The target was a bacterial EthD domain-containing protein.

Target sequence: MRLTLLKRMLLLLLFAAWQQAQAQNNPASKDYLTIENYYKVKWGFAGEFIDLWKANHYPLLKKAMEKGDIIRVTTEVPMLHAGEDTRWDFRVTIVFKSAVQAFDANLTRPYKKQLYPDTAKLRKDEQHRFELLISHWDVLTDKIDLND

Starting minibinder: SGSFLTPLELKLNKFAVKVAVQLQQEFGAGGDPVEMLRLFKEYLRELVAASGDAEVQALLDEKDAADDDEDDEDNEPYWA

A model of the two together, with the target as the first chain:
């Protein structure tokens, strides 16, 4: 694993050197980053999971949206059933101002203490929310221009 | 301007996007979100250092200094 990681980092470094020469080719544009978050929840518990997410997680994202670090948050649930191998029960799509913001621990950390002064309660409720999951995964997406 | 990012921040973000793509390739779905945030910071620092761009390096150093919070156990990603 460590050798494979080192080889991948070396490839990133080679691409970065090449990309530095190309970094100013693009005109100024919005470089939003979109991540889709998928949650597969234990049978019968999707409603409780969503309620906990709405109570204990969404208010942090809302603060980040008010600041402008998150551009948009949308949520979806499936209307039709799927086979177990492809099932998800809740999806959150988050559009970030940039990749820097998407991976910045300070995106939501300043609001935790403000919104949830009882840190033990928040930890207990969030531990419970994660206990309801079968699996959780995230997908980085990029747009494909249909007219180019 | 209509941009959220300055030209220097756009340069930093180009590196940051490459790191995010690399992390998704390495960990896919199901990676530990806390570890991914730690590795993002580490990989971004290495990539910017290799670029030799002193202005981007200084911007990154400023953001790293602002990110020194002692309570790392509560640093779960908001997309977790």
């Amino acid at each position: 694993m460590r050798l494979t990681l080192l080889k991948r980092m070396l490839l990133l470094l080679l691409f970065a050197a090449w990309q530095q020469a190309q970094a100013q080719n693009n005109p100024a544009s919005k470089d939003y980053l979109t991540i889709e978050n998928y949650y597969k929840v234990k049978w019968g518990f999707a409603g409780e999971f969503i309620d906990l997410w709405k109570a204990n997680h969404y208010p942090l994202l809302k603060k980040a949206m008010e600041k402008g670090d998150i551009i948009r948050v949308t949520t979806e649930v499936p209307m039709l059933h799927a086979g177990e191998d492809t099932r998800w029960d809740f999806r959150v799509t988050i559009v970030f101002k940039s990749a820097v913001q998407a991976f910045d621990a300070n995106l939501t950390r300043p609001y935790k203490k403000q919104l949830y002064p009882d840190t033990a309660k928040l930890r207990k409720d969030e531990q419970h929310r994660f206990e309801l999951l079968i699996s959780h995964w995230d997908v980085l997406t990029d747009k494909i221009d249909l007219n180019d | 301007s209509g941009s959220f990012l300055t030209p220097l921040e756009l340069k930093l973000n180009k590196f940051a996007v490459k790191v995010a793509v690399q992390l998704q390739q390495e960990f896919g779905a199901g990676g530990d979100p806390v570890e991914m945030l730690r590795l993002f910071k580490e990989y971004l620092r290495e990539l910017v250092a290799a670029s030799g761009d002193a202005e981007v390096q200084a911007l990154l150093d400023e953001k790293d200094a602002a990110d020194d919070d002692e309570d790392d156990e509560d640093n779960e990603p908001y997309w977790a």

Every structure here was computed, and every binding outcome was inferred from those models rather than measured.

## Round 1: position 29

The first swap was A to G at position 29, in a binder loop where alanine rested against target W137. It was predicted to strengthen binding and entered the working design. G29 formed a backbone-to-backbone hydrogen bond with target D138, while binder Y78 lost its packing against target A102. Glycine's flexibility probably let the two backbones line up.

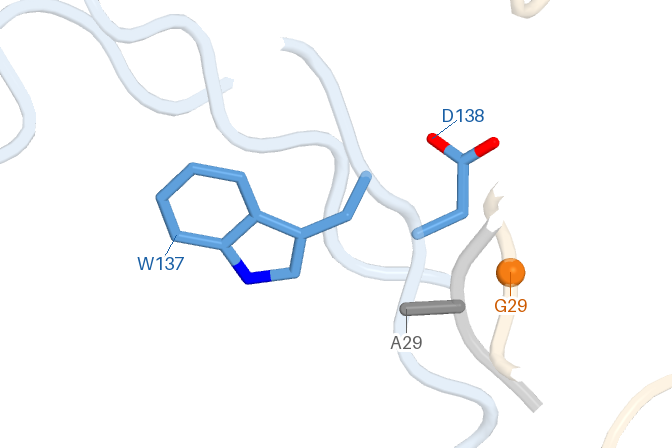
A to G at position 29 near target W137 and D138, with the old side chain gray, the new one orange and target residues blue. Throughout, dashed lines are the polar contacts of just the one model drawn; the discussion ignores those that don't recur across predictions.

## Round 2: position 4

Binder F4, a loop residue touching target P27, was swapped to P. Predicted binding stayed level, so F4 remained. Proline found no lasting contact, and a backbone hydrogen bond to target K97 passed from binder G2 to S3. The ring's contact apparently contributed little.

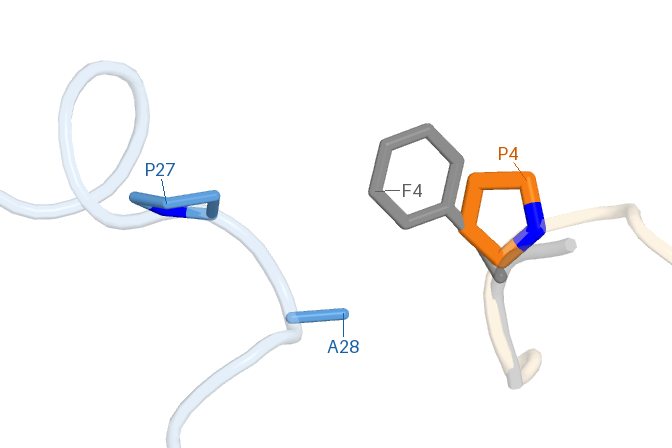
F to P at position 4, with target P27 and A28.

## Round 3: position 74

Swapping D to W at position 74 replaced a loop residue that formed a salt bridge with target R123 and a backbone hydrogen bond to target K112. The models showed no clear change in binding, and the swap was dropped.

Tryptophan kept the backbone bond and lay against target L122 and R123. The binder shifted, its K18 gaining contact with target W18 and its Y78 with target L61 and A102. These gains may simply have offset the lost salt bridge.

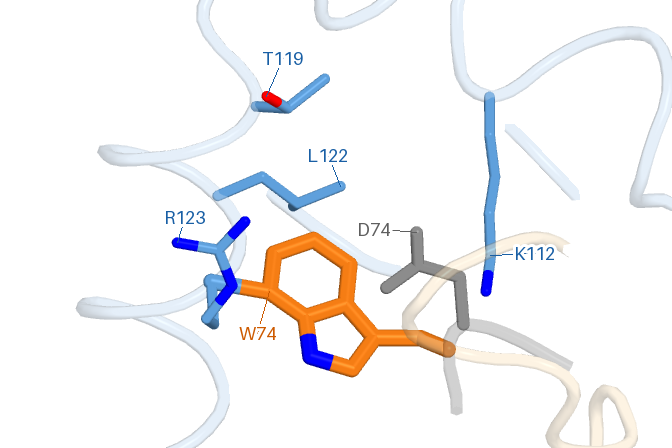
D to W at position 74, with target K112, L122 and R123.

## Round 4: position 4

Next came F to N at position 4, again removing the ring beside target P27. Binding was predicted to hold steady, and the working design kept F4. Asparagine only grazed target K97, binder G2 lost its bond to that lysine, and binder D67 no longer sat near the like-charged target D104. With both proline and asparagine tolerated, this position seemed undemanding.

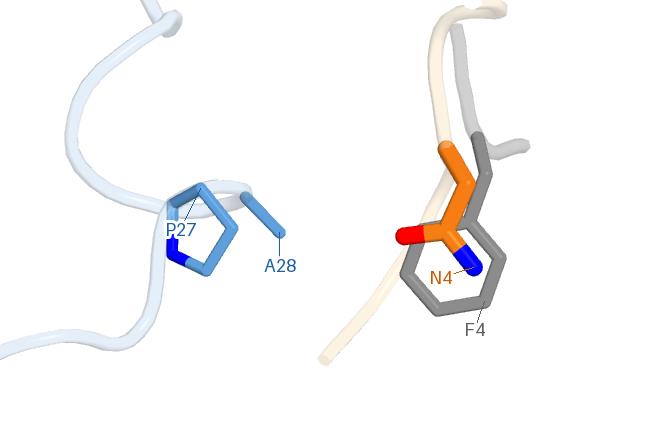
F to N at position 4, with target P27 and A28.

## Round 5: position 79

Binder W79, in the tail loop against target F103 and D138, was swapped to Y. This left predicted binding about the same, so tryptophan stayed. Tyrosine made only glancing contact with target N37, Y39, H136 and D138. The contacts did not explain why the looser fit cost so little.

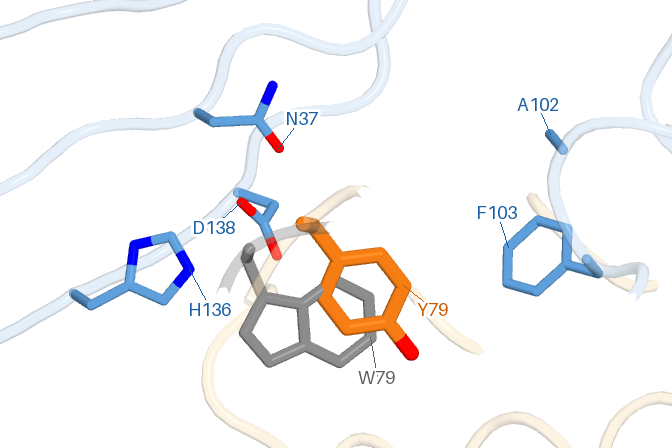
W to Y at position 79, with target N37, F103, H136 and D138.

## Round 6: position 10

The swap was L to R at position 10, on the binder's first helix, where leucine lay against target D31. It was predicted to strengthen binding greatly and was carried forward. Arginine kept that packing and added a salt bridge to D31, while binder L5 gained contact with target D31 and S98. Giving the carboxylate a positive partner in place of a hydrocarbon probably secured this whole patch.

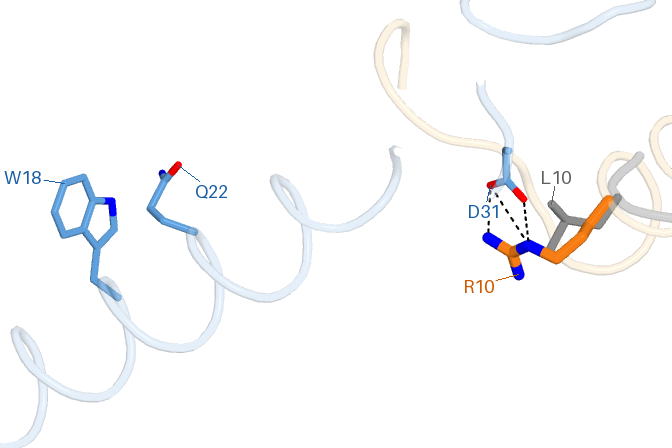
L to R at position 10, with target W18, Q22 and D31.

## Round 7: position 5

Swapping L to Y at position 5 changed a loop residue nestled among target D31, K97 and S98. A sharp weakening of binding was predicted, and L5 was retained. The variant could not be placed reliably on the target. The longer, rigid ring may not have fitted the space leucine occupied.

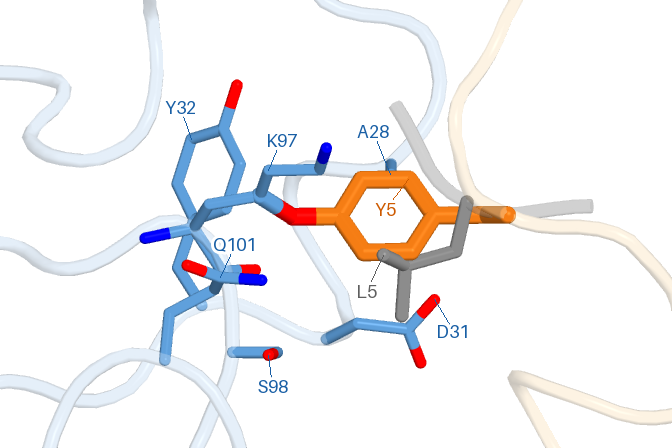
L to Y at position 5, with target D31, K97 and S98.

## Round 8: position 28

Binder G28, a loop residue that only brushed target D138, was swapped to K. This was predicted to weaken binding severely and was discarded. No dependable bound arrangement emerged. With so little contact to lose, the loop may have needed a backbone shape that glycine adopts more easily than lysine.

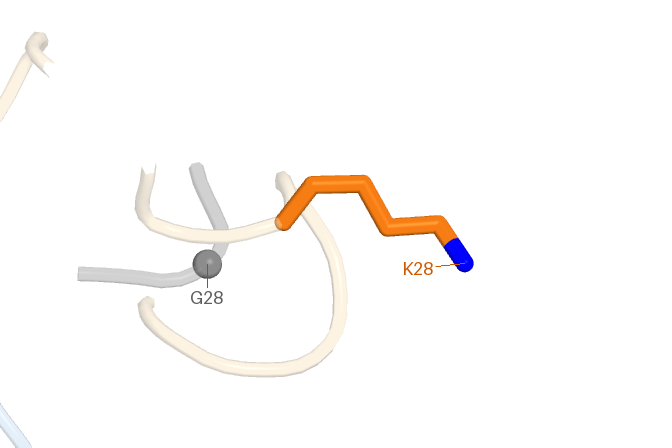
G to K at position 28, overlaid on the working design's pose.

## Round 9: position 78

The swap was Y to A at position 78, in the tail loop. Tyrosine touched target F96 and L107, and its backbone hydrogen-bonded to target H57. The models predicted that alanine would strengthen binding, so it joined the working design. A78 kept the H57 bond and F96 contact but gave up L107. The smaller side chain perhaps let the tail settle more comfortably, though the contacts alone did not account for the gain.

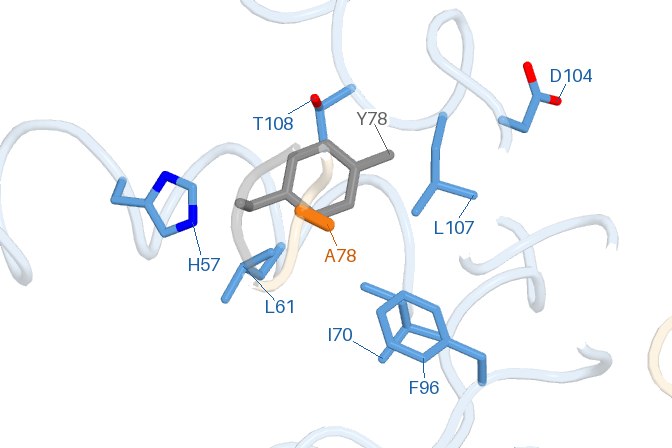
Y to A at position 78, with target H57, F96 and L107.

## Round 10: position 16

On the first helix, A to K at position 16 replaced a methyl group lying against target A99. Predicted binding weakened greatly, and alanine stayed. The model gave no trustworthy placement for the variant. A long, charged side chain probably had no room where the helix approached the target so closely.

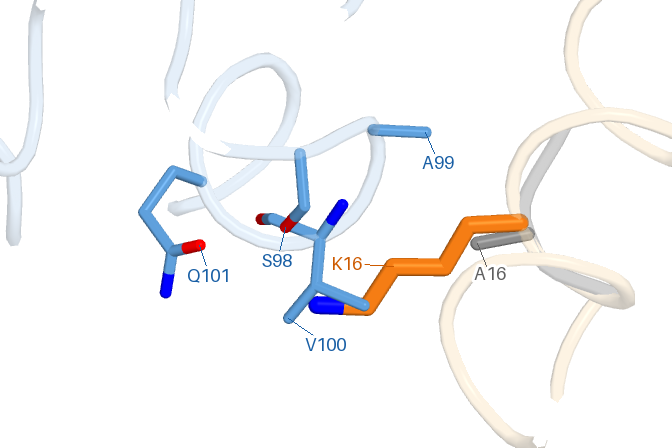
A to K at position 16, overlaid on the working design's pose near target S98, A99 and V100.

## Round 11: position 13

Binder N13, on the same helix, was swapped to T. Asparagine had hydrogen-bonded to the backbones of target D31 and A99 and touched S98. The swap was predicted to weaken binding drastically and was rejected. The bound position became uncertain. Threonine, shorter and branched, probably could not bridge the two backbone sites as the amide had.

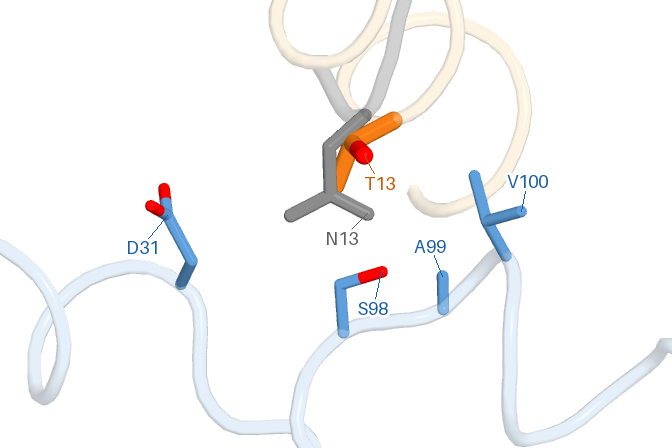
N to T at position 13, with target D31, S98 and A99.

## Round 12: positions 3, 17 and 72

Three swaps came together: S to R at position 3, V to I at position 17 and D to R at position 72. Binder S3, in a loop, skimmed target A28, G68, I71 and K97. Helical V17 grazed target A99, and loop residue D72 had no stable partner.

The set was predicted to strengthen binding, and all three entered the working design. R3 settled against target I71, I17 lightly touched target K30, D31 and A99, and R72 remained unengaged. Packing by the long R3 side chain was a plausible contributor, but no swap was tested alone.

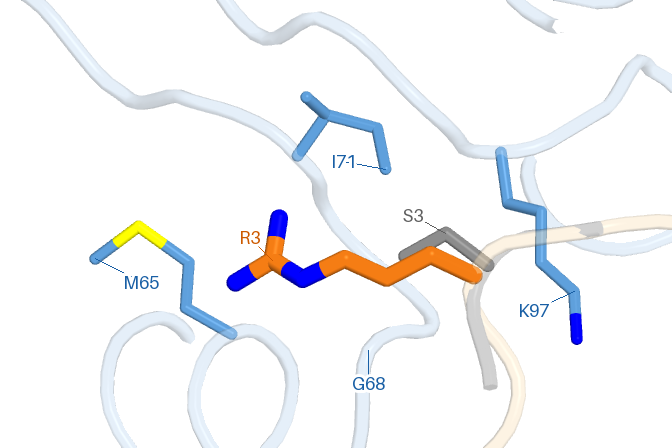
S to R at position 3, with target M65, G68, I71 and K97.

## Round 13: positions 5, 37 and 79

This round combined L to R at position 5, L to I at position 37 and W to L at position 79. Binder L5 touched target D31, K97 and S98, and L37, on the second helix, touched target A105. W79 lay against target I35, F96, F103 and D138, with hydrogen bonds to N37 and A102.

Together the swaps were predicted to weaken binding greatly, and none was kept. In a shifted pose, R5 had no lasting contact and I37 met target F103. L79 lost target F103 and both earlier hydrogen bonds, though its backbone bonded to target H136 and that of binder A80 to target R129. Binder G2, R3 and F4 also lost contacts. Release of this opening loop may have mattered, consistent with round 7, but the three effects could not be separated.

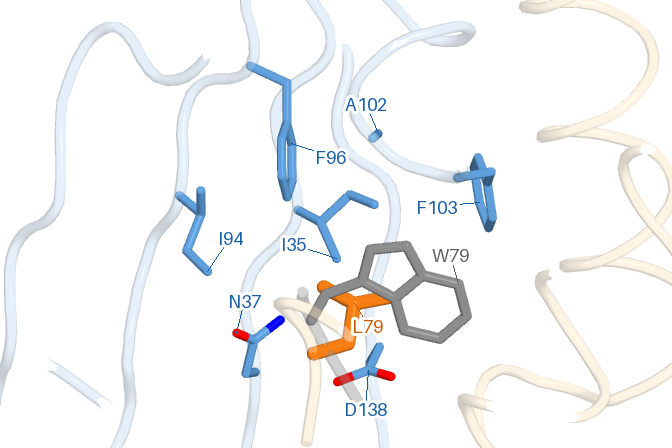
W to L at position 79, with target I35, F96, F103 and D138.

## Round 14: position 70

Swapping E to L at position 70 altered a loop residue with no regular target contact. Predicted binding was essentially unchanged, and E70 stayed. Leucine found no partner either, which likely explained the indifference.

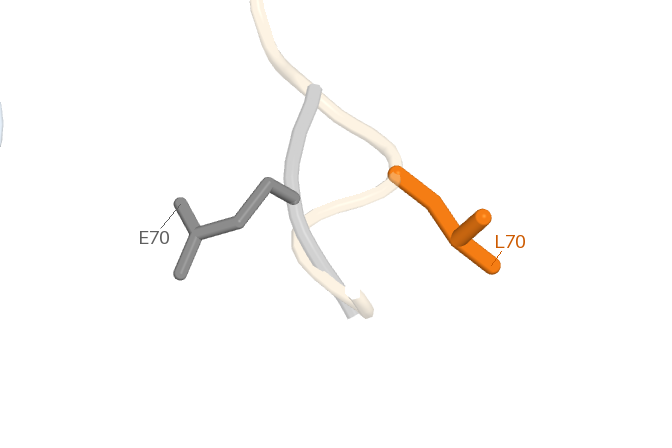
E to L at position 70, with the earlier binder overlaid on the variant's pose.

## Round 15: position 75

Binder N75, a loop residue that touched target A105 and hydrogen-bonded to target R109, was swapped to D. No appreciable change in binding was predicted, so N75 remained. Aspartate kept the A105 contact and formed a salt bridge with R109, but binder W79 lost its backbone bond to target N37. Gain and loss may have cancelled.

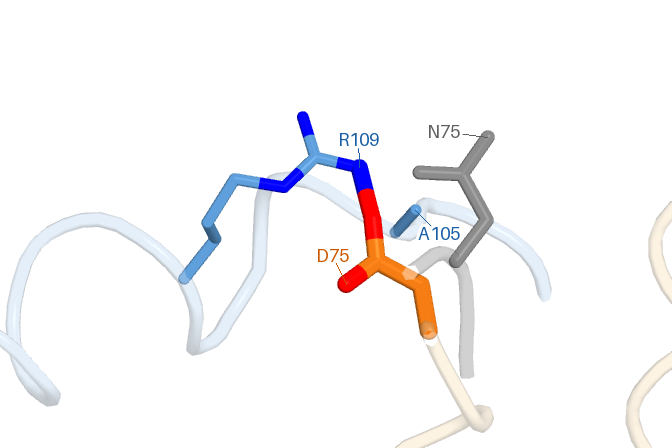
N to D at position 75, with target A105 and R109.

## Round 16: positions 10, 29 and 78

The swaps were R to N at position 10, G to H at position 29 and A to F at position 78. Binder R10 had formed the salt bridge with target D31, G29 had bonded to the backbone of target D138, and A78 had met target H57 and F96.

Binding was predicted to weaken steeply, and the working design stood. No reliable complex emerged. The set removed a charge and added bulk at two positions where trimming had helped, so any of the three could have contributed.

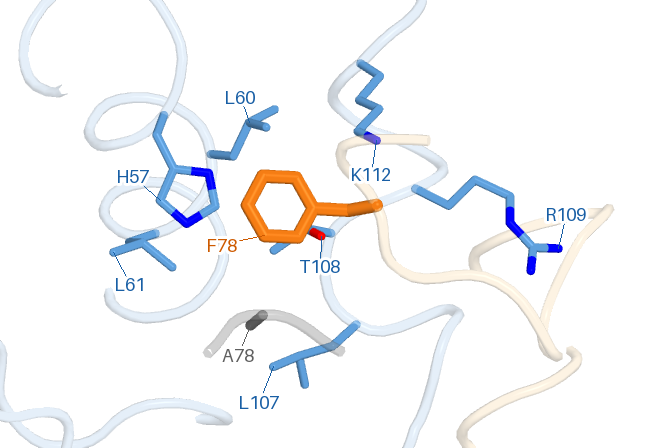
A to F at position 78, overlaid on the working design's pose near target H57, L61 and L107.

## What the predictions favored

The best design came from round 12 and carried R3, R10, I17, G29, R72 and A78. Together these swaps were predicted to strengthen binding greatly over the start.

Final sequence: SGRFLTPLERKLNKFAIKVAVQLQQEFGGGGDPVEMLRLFKEYLRELVAASGDAEVQALLDEKDAADDDEDREDNEPAWA

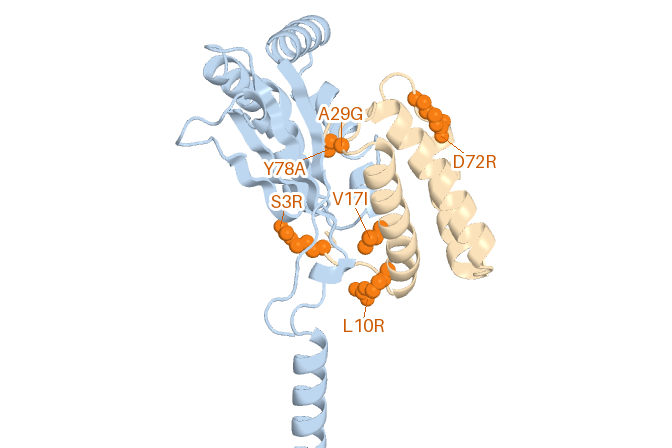
The final complex, with the target pale blue, the binder pale orange and side chains that differ from the start as orange spheres.

Around target D31 and K97 to A99, the predictions favored a binder with leucine at 5, a positive arginine at 10, a hydrogen-bonding asparagine at 13 and a small alanine at 16. Near target D138, they favored glycines at binder positions 28 and 29. Beside target F96 and F103, they preferred alanine to tyrosine at 78 and accepted either tryptophan or tyrosine at 79. Binder A20, L23 and F40 also covered target F103 but were never varied.

Binder positions 4, 70, 74 and 75 tolerated the swaps tried, without benefit. The predictions argued against tyrosine at 5, threonine at 13 and lysine at 16 or 28, favoring instead a close fit, hydrogen bonds to the target's backbone and a positive partner for target D31.